# Designing a nanobody against a Nocardia DUF6301 protein

The starting design is a 113-residue nanobody that sits across a helix and the neighbouring strands of its target, a DUF6301 family protein from Nocardia. All structures and changes in binding described here are computed, and none has been confirmed by experiment.

Target sequence: MENQLRLSADYDGAVRIATLAAGFDWTWYIDKDLQRFCDAAGWTITGSTKRHDALRTDLRIQSRSAKVGFVKRMFDDIYLPVTDPGDESLPWEQRQTALINTFAAVGDRLIDALGPPTRHEPGEDKAEDEALLWDRHRVWIRLEFGWREICLRLASAQWQAIADAEEKYNAGHW

Starting nanobody: QVQLQESGGGLVQPGGSLRLSCAASGTYRLLLEMGWYRQAPGKERELVASISLSGRAKYAESVEGRFTISRDNVKNTLYLQMNSLKPEDTAMYYCRDDYYGSWGQGTQVTVSS

Here is the predicted structure of the unmutated complex.
Amino acid sequence: MENQLRLSADYDGAVRIATLAAGFDWTWYIDKDLQRFCDAAGWTITGSTKRHDALRTDLRIQSRSAKVGFVKRMFDDIYLPVTDPGDESLPWEQRQTALINTFAAVGDRLIDALGPPTRHEPGEDKAEDEALLWDRHRVWIRLEFGWREICLRLASAQWQAIADAEEKYNAGHW
Amino acid sequence: QVQLQESGGGLVQPGGSLRLSCAASGTYRLLLEMGWYRQAPGKERELVASISLSGRAKYAESVEGRFTISRDNVKNTLYLQMNSLKPEDTAMYYCRDDYYGSWGQGTQVTVSS
């Protein structure tokens, strides 16, 4: 590996969670899935809001949290960073370089574990819109850019269908 | 859609060096596995080197130790540094996006005295 500028990441943790999610028997009913997934991942439910549970993850990064998401009041995704946030003292170009390099490095690890992505969503004008996606049993595993970090999203088919509708609009309008 | 454009080919003496470049543009700015291929007159196109998303390279036996594939994910550019060139390396060289199967137009490398 060259001396590339990167974020601090938990590569093994990202692979472990993605692999766990790929084999998990998702129903997307929160009362059947959430505690069972957390037990398997070694995570804890930390939030008490009725619609937005927060989770404490086991990842070896500064922010050991995940967000549980809903669409139309239905449990439909889990979203978490797998890296520390970028160093805001760096020039913008170096921050972008670190994000891109880290996305590539985590991506290679996920490809080694899960095989080639089922889909590669393009960035519109910026790399941070890009995502690598694996369509597994009742889950889409997504590697995404966050604001200053690289993130995983574990998404239901419903979440992905809404995202696809938005992407089709953006890609087809010139 | 991805457009691939090679450059850097030319005529060189045996033992010389060339650096090929492949610029990628279009919808995908961060390509997955990429490769350099070559085709000599009368022969089938063959893989020369491939490189993963984060830079892990593989080489054909005939070029290992002499050629180096690399990539710049910020510029979305693929490179092939060719050292110790031999007449047998004479071929049209193509850049390829191995995931989507897109090809560049090719750049000619000719090694002769």
């Amino acid at each position: 590996m060259e001396n590339q500028l990167r974020l601090s990441a938990d590569y093994d943790g990202a692979v472990r969670i993605a692999t766990l999610a790929a084999g998990f028997d998702w129903t997307w009913y929160i009362d059947k899935d959430l505690q069972r997934f957390c037990d398997a991942a070694g995570w804890t439910i930390t939030g008490s809001t009725k619609r937005h549970d927060a989770l404490r993850t086991d990842l070896r990064i500064q922010s050991r949290s995940a967000k549980v998401g809903f669409v139309k009041r239905m449990f439909d995704d889990i979203y978490l960073p797998v890296t520390d946030p970028g160093d805001e003292s760096l020039p913008w170009e170096q921050r972008q370089t670190a994000l891109i390099n880290t996305f590539a490095a985590v991506g290679d690890r996920l490809i080694d574990a899960l095989g080639p992505p089922t889909r590669h969503e393009p960035g519109e004008d910026k790399a941070e819109d890009e995502a690598l996606l694996w369509d597994r049993h009742r889950v889409w595993i997504r590697l995404e850019f966050g604001w200053r970090e690289i993130c995983l999203r574990l998404a239901s088919a419903q979440w992905q269908a809404i995202a696809d509708a938005e992407e089709k609009y953006n890609a087809g309008h010139w | 859609q991805v457009q691939l454009q090679e450059s850097g080919g030319g005529l060189v003496q045996p033992g010389g060096s060339l650096r090929l470049s492949c610029a990628a543009s279009g919808t995908y700015r961060l390509l997955l596995e990429m490769g350099w291929y070559r085709q000599a007159p009368g022969k089938e196109r063959e893989l020369v080197a491939s490189i993963s998303l984060s830079g892990r390279a593989k080489y054909a036996e005939s070029v290992e130790g002499r050629f180096t594939i690399s990539r710049d994910n910020v510029k979305n550019t693929l490179y092939l540094q060719m050292n110790s060139l031999k007449p047998e390396d004479t071929a049209m060289y193509y850049c390829r996006d191995d995931y989507y199967g897109s090809w560049g137009q090719g750049t000619q490398v000719t090694v002769s005295s």

Numbering runs sequentially along each chain, not by an antibody scheme. In the binder's CDR1 loop, T27 and Y28 rest on target P122, and Y28 also hydrogen-bonds to the backbone of H120. Binder R29 lies against target A127, L30 against F103 and E130, and L32 against P117. CDR2 faces the helix, where binder S52, L53 and S54 hydrogen-bond to target D108, and R56 forms salt bridges with D108 and D112. Binder Y99, in CDR3, bonds to the backbone of target P117, and framework V74 touches target T97. Each design below is made from the best one so far, the incumbent, and compared with it.

1. T27V+S54L is predicted to destabilize the complex severely. The model finds no reliable placement for this nanobody, so only the old contacts are informative. Binder T27 touches target P122, while S54 bonds to D108 through both backbone and side chain. Leucine plausibly hurts by putting hydrophobic bulk where a hydroxyl met a carboxylate, but the two mutations are not tested separately. Neither is kept.

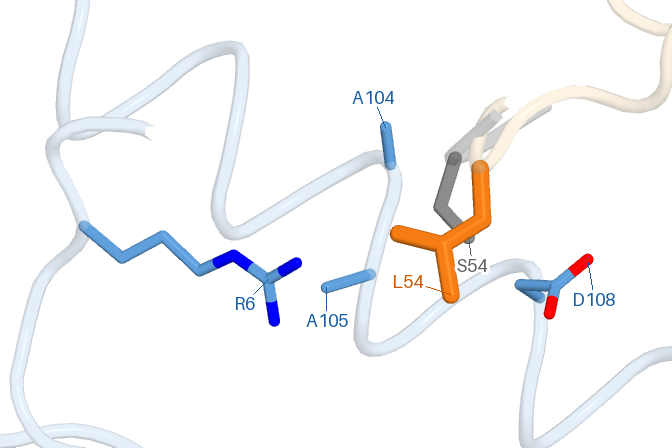
S54L is shown near target A104, A105 and D108, with the old side chain gray, the new one orange and target residues blue. Dashes in these pictures mark polar contacts in a single prediction; a bond that most other predictions lack is treated as absent in the text.

2. L53M is predicted to strengthen binding. Leucine at this CDR2 position lies on target A104 and G107. Methionine keeps A104 and the backbone bond to D108, and reaches F103 and L132. Its longer, flexible chain probably fits better into the hydrophobic space between helix and strand. Nearby, binder L30 gains target A104, S54 loses it, and L32 gains H120. This design becomes the incumbent.

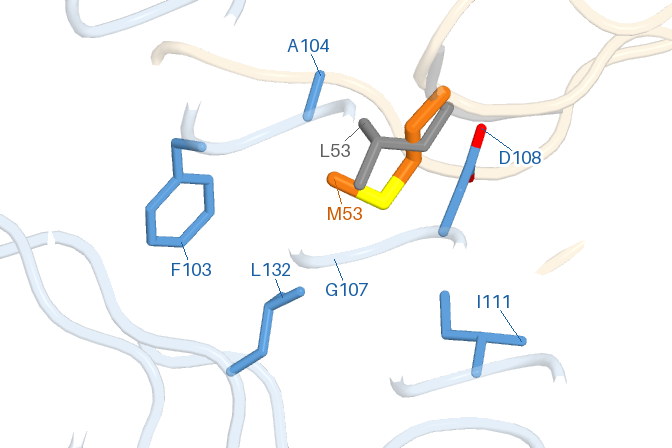
L53M is shown among target F103, A104, G107, D108, I111 and L132.

3. L32V underperforms in silico. The incumbent's leucine, in CDR1, rests against target H120, whereas valine only grazes I111, H120 and L132. Valine is also hydrophobic, but it seems too short to span the gap. L32 stays.

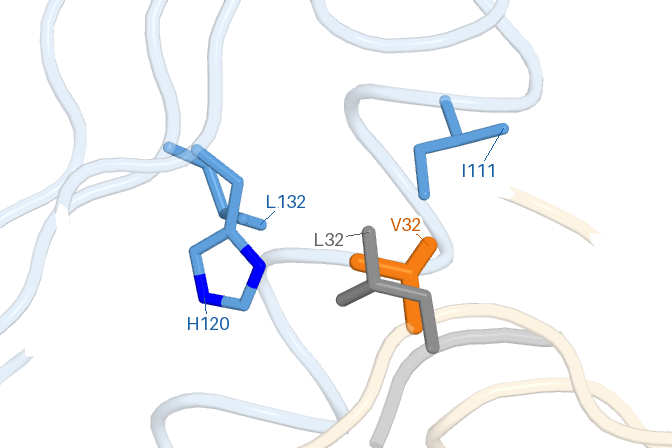
L32V is shown beside target I111, H120 and L132.

4. S52A+G55R makes the nanobody far less likely to bind, by the model. In the incumbent's CDR2, S52 hydrogen-bonds to target D108 and G55 just brushes it; the mutant gives no trustworthy bound structure. Alanine cannot make that bond, and arginine may strain or crowd a turn suited to glycine. This design cannot apportion the loss, and both mutations are dropped.

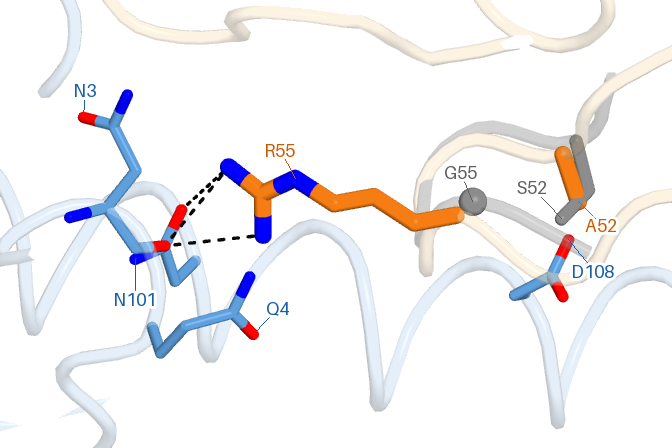
S52A+G55R is shown with target N3, Q4, N101 and D108.

5. L32I is predicted to weaken binding sharply. Leucine contacts target H120, but the isoleucine variant cannot be placed with confidence, so no new contacts explain the result. Isoleucine, like valine, branches right next to the backbone. The two results suggest that shape matters here as well as size, and L32 is retained.

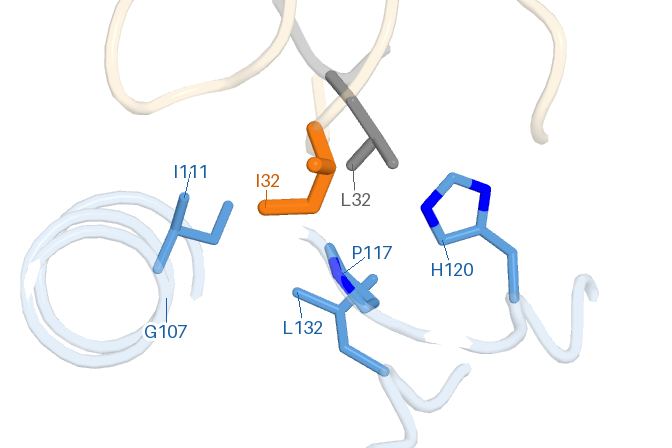
L32I is shown with target G107, I111, P117, H120 and L132.

6. L30T leaves predicted binding about the same. Binder L30 touches target F103 and A104 and makes a backbone bond to E130. Threonine gives up A104 but adds a side-chain hydrogen bond to E130, while binder M53 picks up target G107. The polar gain may offset the lost packing. The incumbent stands.

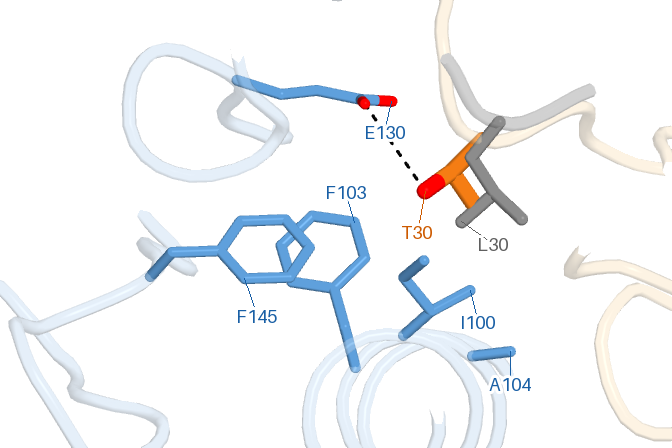
L30T is shown near target I100, F103, A104, E130 and F145.

7. With L30F, the nanobody is predicted to bind more tightly. Phenylalanine keeps target F103 and A104 and extends to I100. Its backbone bonds to H120 as well as E130, and binder R29 gains a backbone bond to E130. The ring probably covers more of this hydrophobic patch and helps seat the loop. L30F joins L53M in the incumbent.

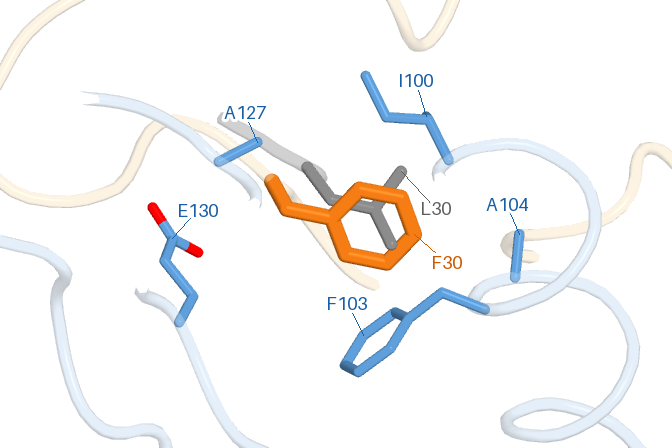
L30F is shown against target I100, F103, A104, A127 and E130.

8. S52A alone is predicted to destabilize the complex greatly. Serine hydrogen-bonds to target D108, and alanine hardly reaches it. Since only a hydroxyl is removed, that bond appears to be a key anchor. Its loss could be enough to explain design 4, leaving the effect of G55R unknown. S52 remains.

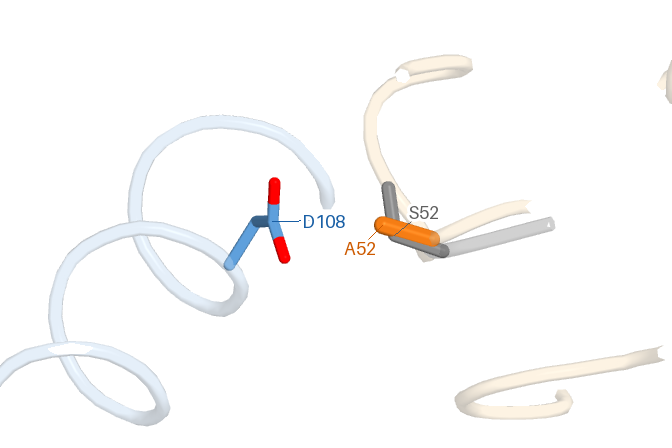
S52A is shown next to target D108.

9. T27K+R29K outperforms the incumbent in silico. Binder K27 sits on target P122 as threonine did. K29 preserves arginine's contacts with K126 and A127 and its backbone bond to E130, and adds a contact with D125. An extra positive charge may suit this acidic stretch of the target, though no new salt bridge appears and neither mutation can be credited alone. Both are carried forward.

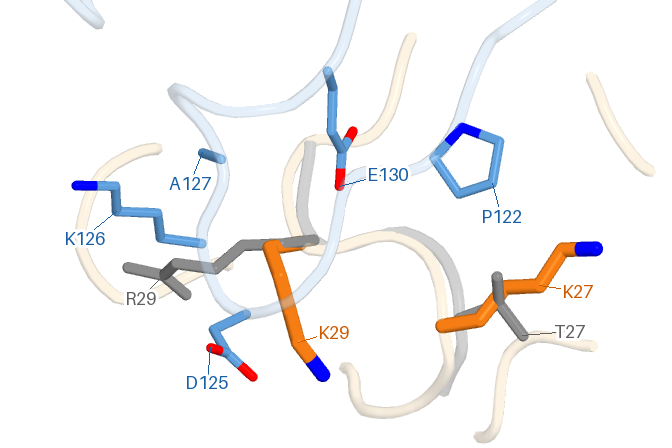
T27K+R29K is shown with target P122, D125, K126, A127 and E130.

10. M53L, a return to the starting residue, is predicted to bind more weakly. Leucine holds target A104, G107 and the backbone bond to D108, but loses methionine's packing against D108 and L132. Binder K29 also loses target D125, and L32 loses H120. This agrees with design 2 in suggesting that reach helps in this setting, and M53 stays.

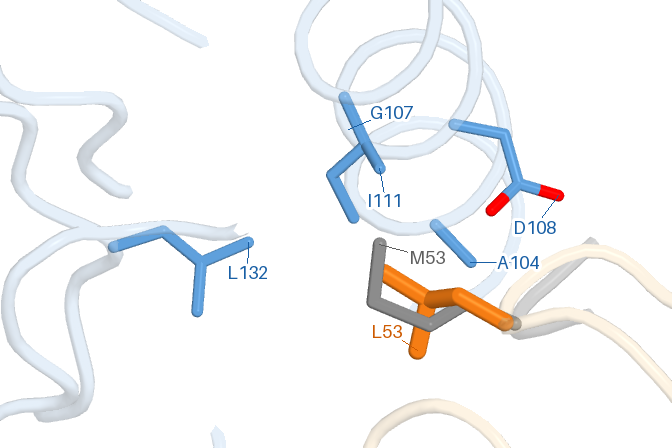
M53L is shown among target A104, G107, D108, I111 and L132.

11. F30I performs about as well as the incumbent in silico. Isoleucine touches target F103 and A104 but not I100, and its backbone bonds to E130 where the incumbent's bonds to H120. Other contacts shift both ways: binder Y28 gains target E121, M53 trades D108 packing for F103, and K29 loses D125 and K126. These changes may roughly cancel. F30 is kept.

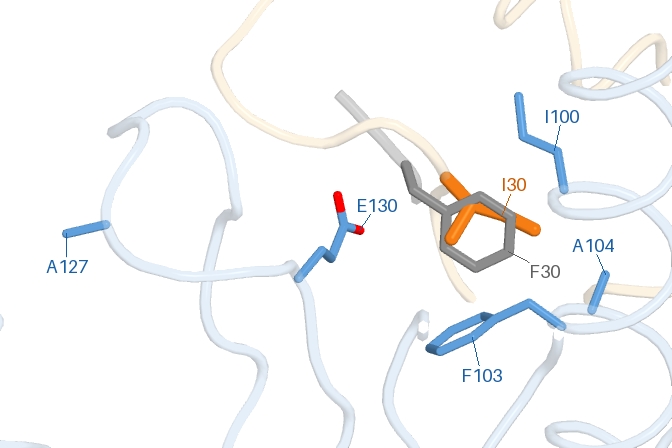
F30I is shown near target I100, F103, A104, A127 and E130.

12. Y100R is predicted to stabilize the complex. Tyrosine at this CDR3 position hydrogen-bonds to target H120, and arginine both bonds to it and lies against it. CDR1 shifts too: binder K29 exchanges target D125 and K126 for I100, and F30 exchanges A104 for packing with E130 and F145. The gain may come from the closer fit at H120, from added positive charge facing an acidic target, or from that shift. This is the new incumbent.

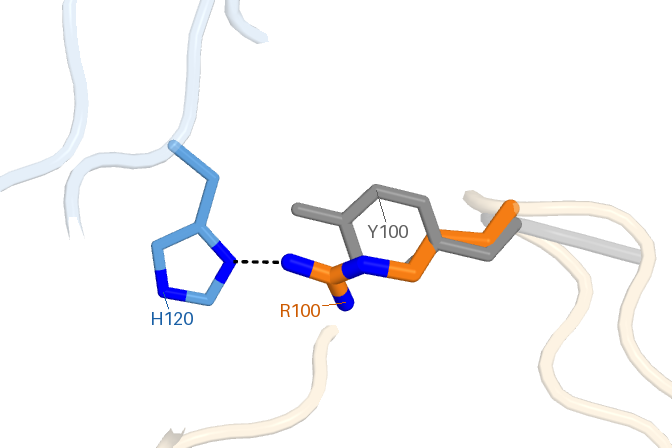
Y100R is shown beside target H120.

13. M53L, now made alongside R100, has little effect on predicted binding. Leucine loses target F103 and L132 but finds I111. Binder S54 gains target A104, K29 moves from I100 to K126, and L32 loses I111. The new contacts may compensate in a way they did not in design 10, a reminder that a mutation's effect can depend on the rest of the binder. The incumbent keeps M53.

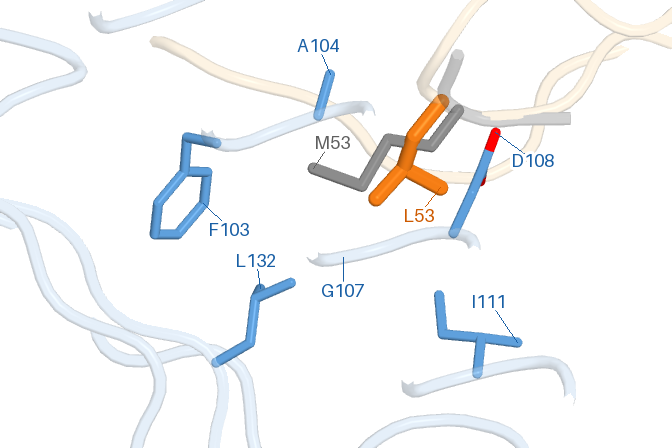
M53L is shown with target F103, A104, G107, D108, I111 and L132.

14. F30L is about as likely to bind as the incumbent, by the model. Leucine retains target F103 and the backbone bond to E130, but not the ring's packing against I100, E130 and F145. Binder K29 and L32 also lose target I100 and I111, respectively. The contacts do not explain why this costs so little, given design 7. F30 stays.

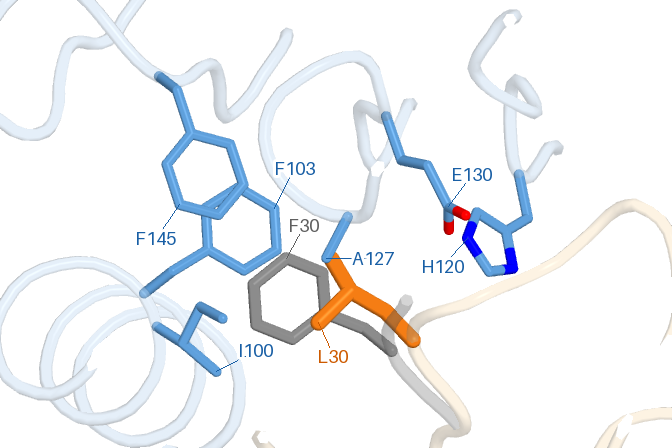
F30L is shown among target I100, F103, H120, A127, E130 and F145.

15. F30L+Y99W is predicted to leave the complex about as stable as before. Here binder L30 touches target F103, A127, E130 and F145, while K29 and L32 lose the same contacts as in design 14. In CDR3, tryptophan keeps tyrosine's bond to the backbone of target P117 and its packing with P117 and H120, swapping P116 for R119. As F30L alone is neutral, tryptophan seems tolerated without adding much. Neither mutation is adopted.

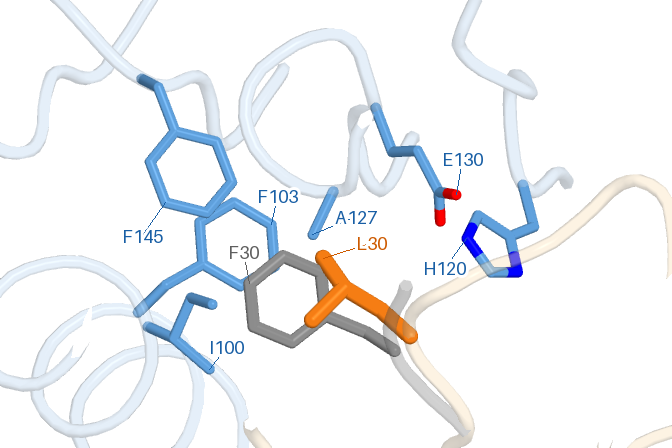
F30L, from the F30L+Y99W pair, is shown with target I100, F103, H120, A127, E130 and F145.

The best overall is design 12, which carries T27K+R29K+L30F+L53M+Y100R. It is predicted to bind far more tightly than the starting nanobody, and its interface is modelled with confidence.

Final nanobody: QVQLQESGGGLVQPGGSLRLSCAASGKYKFLLEMGWYRQAPGKERELVASISMSGRAKYAESVEGRFTISRDNVKNTLYLQMNSLKPEDTAMYYCRDDYRGSWGQGTQVTVSS

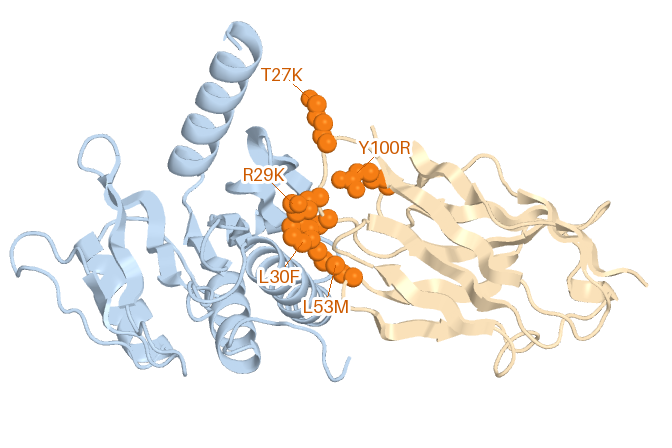
The final complex is shown with the target pale blue, the binder pale orange and the side chains that differ from the start as orange spheres.

Against this target, the predictions favor a polar grip on D108 beside well-fitted hydrophobic packing. In the binder's CDR2, that means serine at 52, supported in the models by the hydrogen bonds of S54 and the salt bridges of R56. Position 53 favors methionine, which reaches target L132, although leucine matches it once R100 is present. In CDR1, position 32 favors leucine. Position 30 is more forgiving: phenylalanine helps at one stage and is later matched by isoleucine and leucine, and every residue tried there touches target F103.

Around this core, the predictions favor the binder's lysine pair at 27 and 29, arginine at 100 against target H120, and an aromatic hydrogen-bond donor at 99 against target P117. They argue against removing the hydroxyl at 52, placing valine or isoleucine at 32, and combining T27V with S54L.